Nanobody swaps against an ester cyclase

The target is an ester cyclase from Neoroseomonas eburnea, possibly a single domain of it: MARIRAAFPDWREEIEEVVFEADRIVVRYVSTGTQDGPFLDRPPSGAKVRVDGISIFRIADGRIAEQWCLIDDLAFFQQIRQGAG

The starting nanobody, numbered sequentially along the chain, is: QVQLQESGGGLVQAGDSLRLSCAASGRTSEYNIRGWFRQAPGKEREFVAASLLNDYLADSVKGRFTISRNNAKNTVYLQMNSLKPEDTAVYYCVAIDLGYDYDGRLVIPHFYWGQGTQVTVSS

Predicted starting complex, target first:
């Protein structure tokens, strides 16, 4: 698995929303970066990407008991292929 | 790697106010959620309040509790007004450090808990 930071040195996540309800935490976030290195056999493209993500965690006894997540990898790979479309 | 120290718990009467403090030390990420959970006897630990970009409060304490931060002192506060007997619990401060999974693409929270401070509200 390619290391994201090697190809995207400025990779960062911004938290857009956190929702607390009962024993659940929902985090909606956006990951951004610029492809300045090779990634998955693609040369550096200079593509600027914005990738949405959401994670839901259930807390029990002070620990994560369950988690579910969705990350928009299709949009991620499309942006790399098209050079930040 | 985050260490939390709570203070301010105690025994009070219904209607009183109390202010809890939680000082943090150690390394934290850019996105460090600070908050409070509580656990009454025989119950699961439940969410009370959290602060990051916005403040979040459980429905049961809205209008009575306020969370605030002093970033220079790396300290979070829980102001508890109009206390009720049902607020009796051990209050735990928490730091939720949002990091990355193994490949760097999935946000994974890491939980750091204080040892807890007892709040007892008598009628």
């Amino acid at each position: 698995m390619a290391r994201i930071r090697a190809a995207f040195p400025d990779w960062r996540e911004e938290i857009e929303e956190v929702v607390f309800e009962a024993d659940r935490i929902v985090v909606r976030y956006v990951s951004t970066g610029t492809q300045d290195g090779p990634f998955l056999d693609r040369p550096p493209s200079g593509a600027k990407v914005r990738v949405d993500g959401i994670s839901i965690f259930r807390i029990a006894d002070g620990r994560i008991a369950e988690q579910w997540c969705l990350i928009d990898d299709l949009a991620f790979f499309q942006q790399i292929r098209q050079g930040a479309g | 790697q985050v260490q939390l120290q709570e203070s301010g718990g105690g025994l009070v009467q219904a209607g009183d106010s109390l202010r809890l403090s939680c000082a943090a030390s150690g390394r934290t990420s850019e996105y460090n959620i600070r908050g409070w959970f509580r656990q009454a006897p025989g119950k699961e630990r439940e969410f009370v309040a959290a602060s990051l970009l916005n403040d979040y409060l459980a429905d049961s304490v809205k209008g009575r509790f306020t969370i605030s931060r002093n970033n220079a002192k790396n300290t979070v506060y829980l102001q508890m007004n109009s206390l009720k007997p049902e607020d009796t619990a051990v209050y735990y401060c928490v730091a939720i450090d949002l990091g990355y999974d193994y490949d760097g693409r999935l946000v994974i929270p890491h939980f750091y808990w204080g040892q807890g401070t007892q709040v007892t509200v008598s009628s």

All structures here are computed, so every effect on binding is a prediction rather than a measurement.

The first design applies Leu53→Phe + Phe111→Tyr to the starting nanobody. Leu53 in CDR2 only grazes target Ile15, while Phe111 in CDR3 rests against target Ile25, Ile59 and Ile64. The pair comes out behind in the prediction, and the starting sequence remains the current lead. The model cannot place this variant reliably. A tyrosine hydroxyl may be unwelcome among isoleucines, though the bulkier ring at 53 could also be responsible.

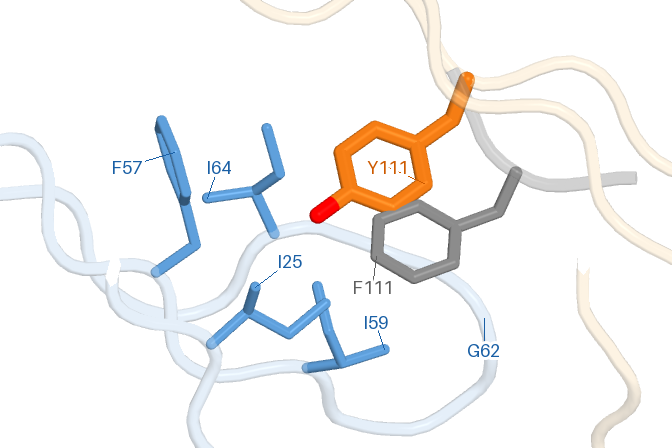
Phe111→Tyr, with the old side chain in gray, the new one in orange, and target residues including Ile25, Ile59 and Ile64 in blue. These views use one predicted model apiece and draw its polar contacts as dashes; the text counts only contacts that most of the models share.

Next comes Ala50→Ile + Leu98→Gly. Ala50 in CDR2 touches target Phe20, and Leu98 in CDR3 lies against target Ile15. This design underperforms in silico and is dropped. Its binding position is uncertain. Isoleucine might crowd a spot where a methyl group fits, or glycine might leave a hydrophobic gap and loosen the loop.

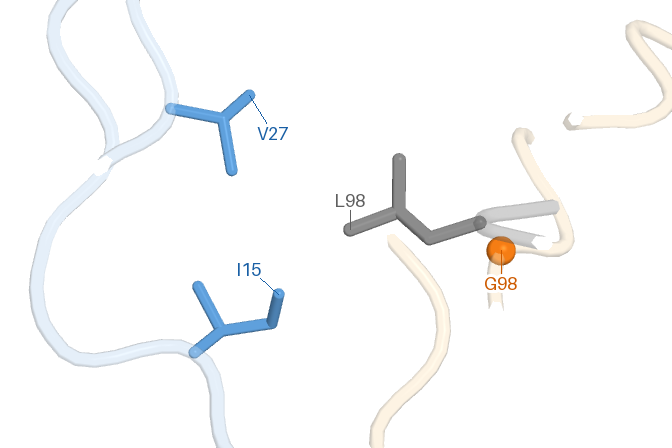
Leu98→Gly, laid onto the earlier design's pose beside target Ile15 and Val27.

Ile96→Leu reshapes a CDR3 side chain that contacts target Phe20. Predicted affinity is about the same, so the current lead stays. The leucine merely brushes target Ile25. Elsewhere, binder Arg105 loses its salt bridge to target Asp73 but reaches Cys69, and binder Tyr100 picks up target Tyr29. Exchanging one hydrophobic isomer for another seems to redistribute contacts with little net effect.

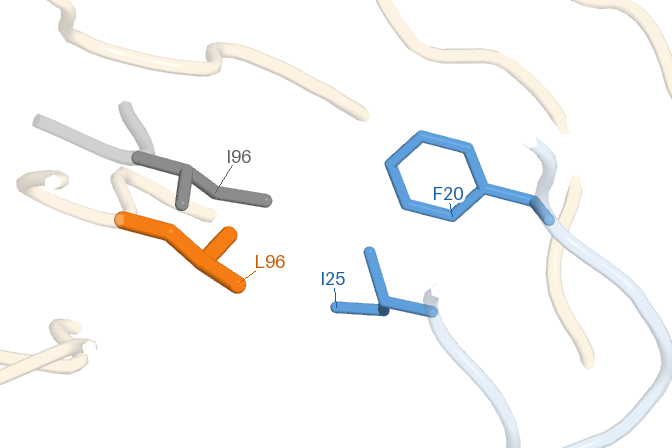
Ile96→Leu near target Phe20 and Ile25.

Ile33→Phe puts an aromatic ring in CDR1, where the isoleucine meets Val18 on a target strand. The swap is expected to reduce affinity and is not kept. No dependable arrangement of the complex emerges. Both residues are hydrophobic, so the likelier problem is the size and rigid shape of the ring.

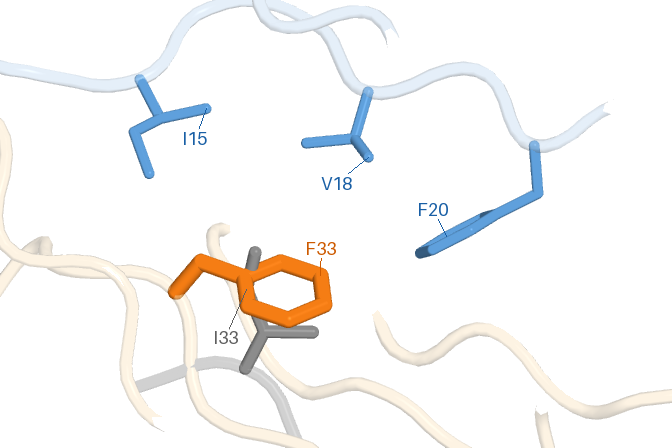
Ile33→Phe with target Ile15, Val18 and Phe20.

Tyr100→His replaces a CDR3 ring that leans on target Trp11 and Glu13. The design comes out level in the prediction, leaving the current lead in place. Histidine keeps touching Glu13 and forms hydrogen bonds to it and to target Arg5, but no longer reaches Trp11. The polar gains may roughly offset the lost aromatic contact.

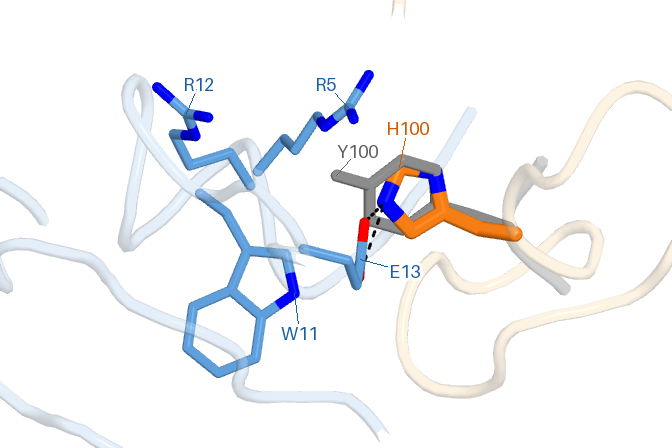
Tyr100→His among target Arg5, Trp11, Arg12 and Glu13.

Two CDR3 residues change in Leu98→Ser + Pro109→Lys. The leucine contacts target Ile15, and the proline sits against target Phe57 and Ile64. In silico, the combination underperforms and is set aside. The model finds no convincing way to dock it. Both swaps bring polar groups to hydrophobic surfaces, where shedding water is costly, and either could account for the result.

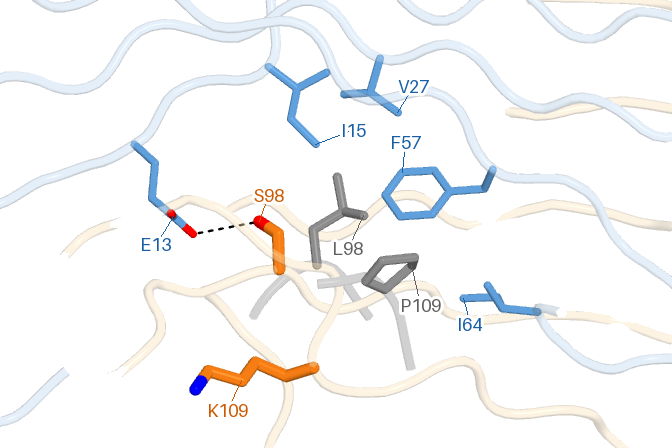
Leu98→Ser + Pro109→Lys, with target Ile15, Val27, Phe57 and Ile64.

In Tyr31→Ile + Arg105→Asn, the CDR1 tyrosine being replaced hydrogen-bonds to target Arg12 and lies along Glu13, Glu14 and Ile15. The CDR3 arginine touches target Ile4 and forms a salt bridge with Asp73. The prediction puts this design behind, so it goes no further. Its placement is unreliable. Isoleucine can supply neither the tyrosine's hydrogen bond nor its broad face, which may matter, but the two swaps cannot be separated here.

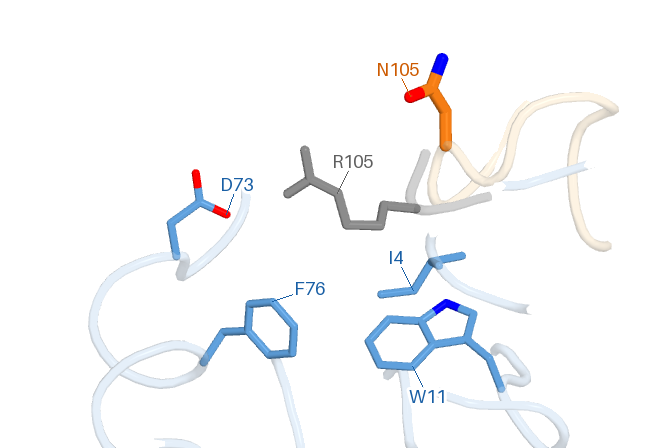
Arg105→Asn near target Ile4, Trp11, Asp73 and Phe76.

Phe111→Leu trims the CDR3 side chain that meets target Ile25, Ile59 and Ile64. It outperforms the starting nanobody in silico and becomes the current lead. Leucine keeps Ile59 and Ile64, gives up Ile25 and adds target Arg63, while binder Arg105 gains target Ile71. A smaller, flexible hydrophobic side chain probably settles against these strands more easily than a ring does.

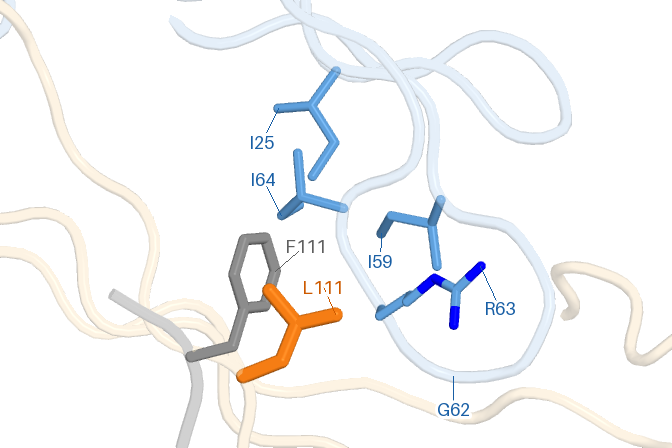
Phe111→Leu with target Ile25, Ile59, Arg63 and Ile64.

On that background comes Leu98→His + Pro109→Gly. Binder Leu98 now contacts target Ile15 and Val27, and Pro109 still rests on target Phe57 and Ile64. A large reduction in affinity is expected, and the pair is discarded. The model cannot settle on a binding mode. Every swap of Leu98 so far has accompanied a setback, suggesting a need for an aliphatic side chain, although each came with a second swap.

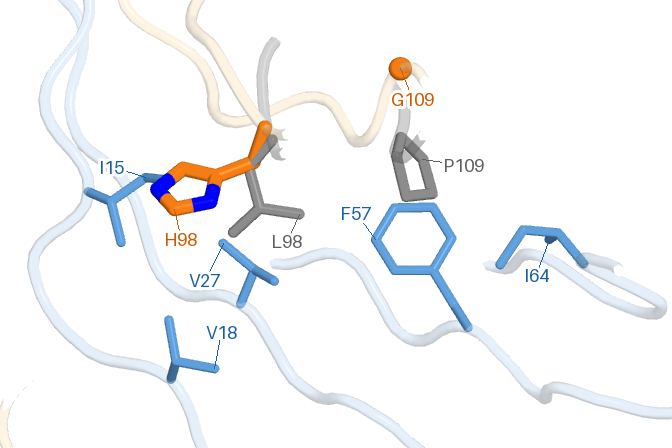
Leu98→His + Pro109→Gly, laid onto the earlier design's pose near target Ile15, Val27, Phe57 and Ile64.

Ile33→Phe is then applied to the current lead, in which the isoleucine touches target Phe20. The design comes out far behind in the prediction and is not carried forward. Again it has no trustworthy position on the target. The ring may simply lack room beside Phe20.

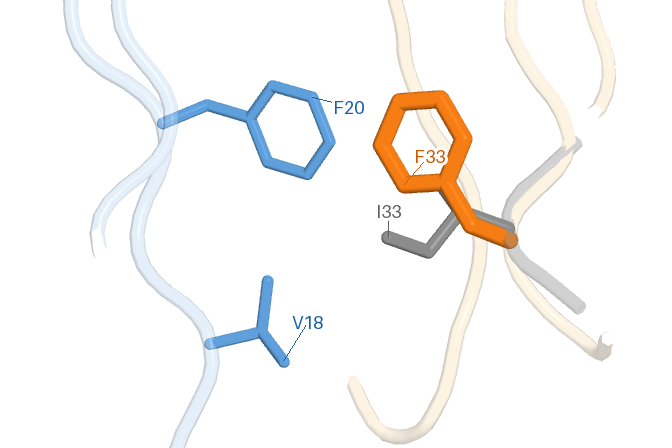
Ile33→Phe, laid onto the earlier design's pose beside target Val18 and Phe20.

Tyr100→Thr shortens a CDR3 residue whose only partner is now target Glu13. This swap is expected to enhance affinity, and the design takes over as the current lead. Threonine preserves the Glu13 contact. Binder Ile96 and Leu98 both gain target Phe57, and binder Ile108 reaches target Gln67. Since histidine made little difference, removing the ring altogether may be what lets CDR3 fit more closely.

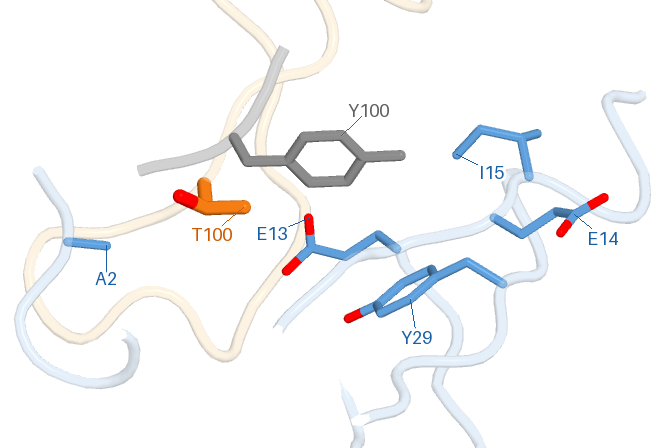
Tyr100→Thr near target Glu13, Glu14, Ile15 and Tyr29.

The following design is Tyr56→Ile + Arg105→Ser. Tyr56 in CDR2 hydrogen-bonds to the backbone of target Val18 and touches Phe20. Binder Arg105 contacts target Ile4, Ile71 and Phe76 and pairs with Asp73. The variant underperforms by a wide margin in silico, so the current lead stands. Ile56 touches Val18 and Phe20 but cannot make the hydrogen bond, and Ser105 only skims Ile71. Losing these interactions with little in return is a plausible cause, though the share of each swap is unknown.

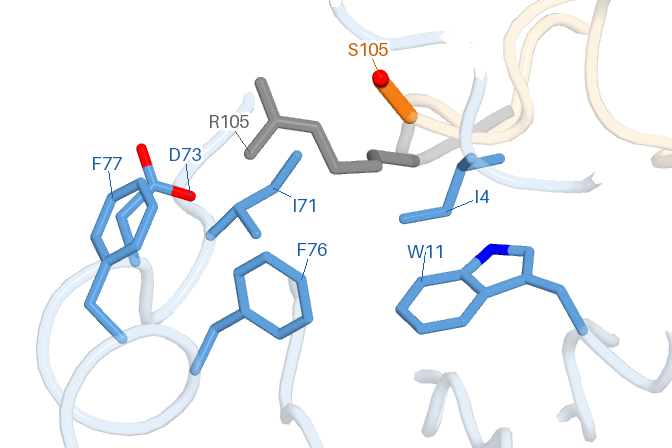
Arg105→Ser with target Ile4, Ile71, Asp73 and Phe76.

Ile96→Asn introduces an amide where the CDR3 isoleucine now meets target Phe57. It comes out behind in the prediction and is left out. Asparagine finds no lasting partner, the nanobody moves on the target, and binder Leu98 loses target Val27 and Phe57. With leucine tolerated earlier, position 96 appears to need hydrophobic character more than an exact shape.

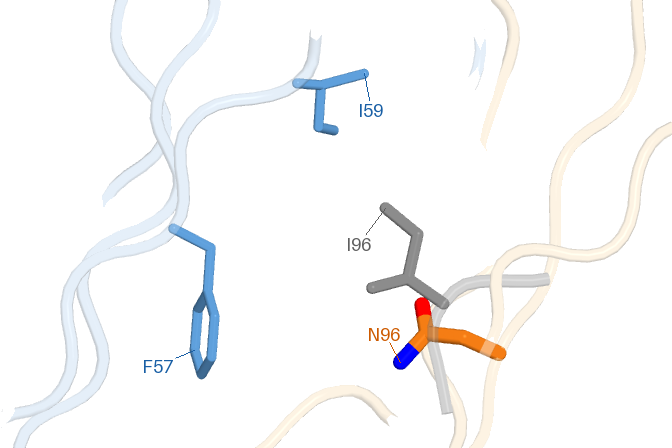
Ile96→Asn beside target Phe57 and Ile59.

Tyr102→Asp + Arg105→Asn makes CDR3 more negative. Binder Tyr102 lies against target Arg3 and shares a backbone hydrogen bond with it, while Arg105 has its contacts with target Ile4, Ile71, Phe76 and Asp73. The design outperforms the current lead in silico and replaces it. The nanobody repositions, with Asp102 forming a salt bridge to Arg3 and a backbone hydrogen bond to Ile4, and Asn105 touching target Cys69. Binder Tyr31, Phe47 and Thr100 gain hydrogen bonds, although Tyr56 loses its own. Better charge pairing and the new fit may both contribute, but neither swap is isolated. The Asp73 salt bridge is evidently dispensable in this setting.

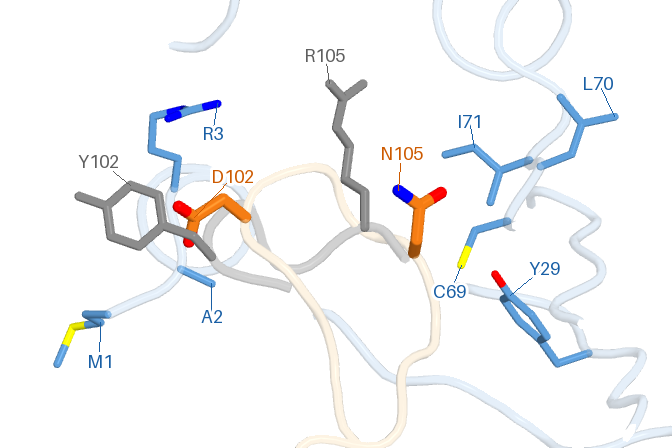
Tyr102→Asp + Arg105→Asn, with target Arg3, Tyr29, Cys69 and Ile71.

In the repositioned complex, Ile33→Phe again replaces a CDR1 residue that contacts target Phe20. Affinity is expected to fall sharply, and isoleucine is retained. The model gives no credible placement. The same direction of effect on different backgrounds points to a persistent limit on space at this position.

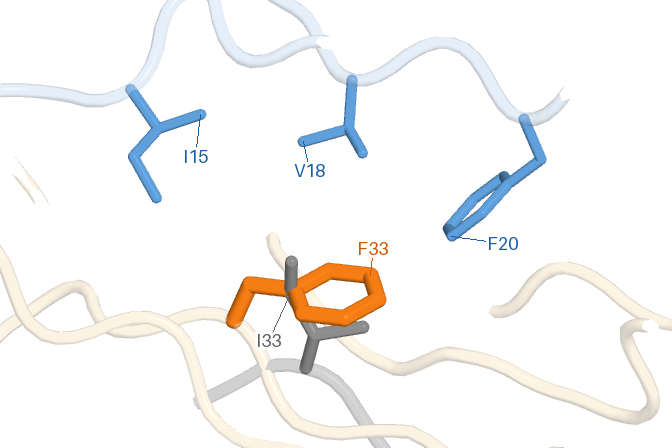
Ile33→Phe among target Ile15, Val18 and Phe20.

Leu53→Lys + Pro109→Gly alters CDR2 and CDR3 together. Leu53 touches target Ile15, whereas Pro109 by now has no consistent partner. The pair comes out ahead in the prediction and becomes the current lead. Lys53 hydrogen-bonds to the backbone of Ile15, and Gly109 stays clear of the target. Binder Val107 gains target Gln67 and Trp113 gains target Ile59, while Leu111 loses target Ile64. The new hydrogen bond or a more flexible loop could explain the gain. Glycine may be acceptable here, despite the earlier setback, because the proline was no longer supplying contacts.

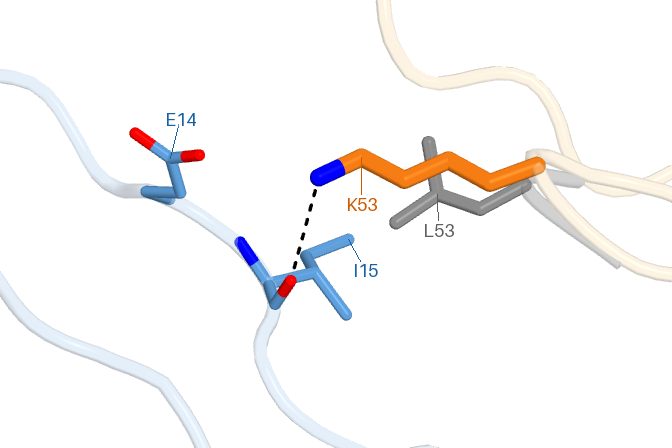
Leu53→Lys beside target Glu14 and Ile15.

Arg34→Thr + Leu52→Ala changes a CDR1 arginine with no regular target contact and a CDR2 leucine that only just reaches target Ile15. In silico it underperforms badly, and the current lead is kept. Neither new residue engages the target, while binder Tyr31 loses target Ile15 and Ile33 loses target Phe20. Direct contacts at the swapped positions do not explain so large an effect. One or both original residues may support the neighboring loops.

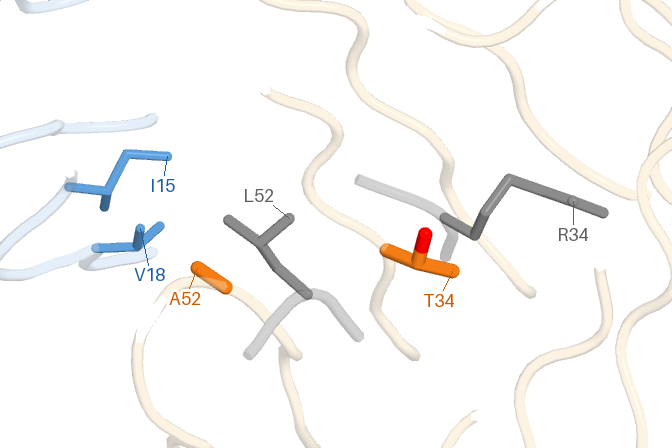
Arg34→Thr + Leu52→Ala, with target Ile15 and Val18.

The best design overall carries Leu53→Lys + Tyr100→Thr + Tyr102→Asp + Arg105→Asn + Pro109→Gly + Phe111→Leu. It comes out far ahead of the starting nanobody in the prediction, with a confidently modeled interface. Its sequence is: QVQLQESGGGLVQAGDSLRLSCAASGRTSEYNIRGWFRQAPGKEREFVAASLKNDYLADSVKGRFTISRNNAKNTVYLQMNSLKPEDTAVYYCVAIDLGTDDDGNLVIGHLYWGQGTQVTVSS

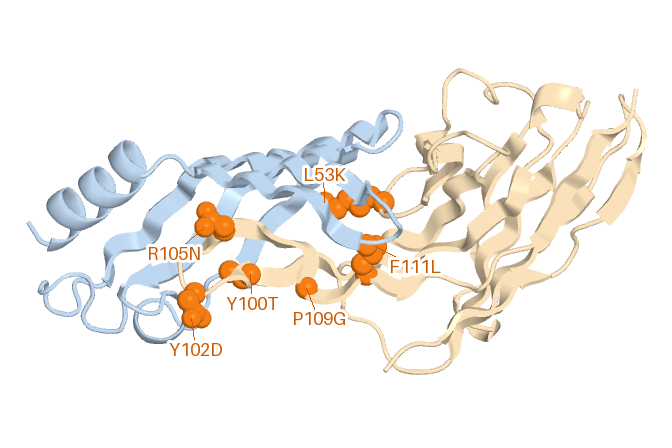
The whole final complex, with the target in pale blue, the binder in pale orange and side chains that differ from the start as orange spheres.

Against this target, the predictions favor close-fitting hydrophobic side chains on the strands. Binder Ile33, Phe47, Ala50 and Tyr56 surround target Phe20. Binder Leu106 covers target Val27, Tyr29 and Phe57, Ile108 meets target Phe57 and Ile64, and framework Trp113 contacts target Ile59 and Gly62. Of these, only position 33 was swapped alone, and it favors isoleucine over phenylalanine. Single swaps also favor leucine at binder position 111 and a hydrophobic residue at 96.

Around those patches, the predictions favor hydrogen-bonding partners. Binder Tyr31 and a compact Thr100 engage target Glu13, and Lys53 reaches the backbone of target Ile15. Binder Asp102 holds target Ile4 through its backbone, although its salt bridge to Arg3 is absent from the final model. Lys53, Asp102, Asn105 and Gly109 are supported only as members of pairs.

The clearest things to avoid are a bulky ring at binder position 33 and an amide at 96. More tentatively, the predictions argue against replacing binder Leu98 with glycine or a polar residue, and against trimming Arg34 and Leu52 together just because they make little contact with the target.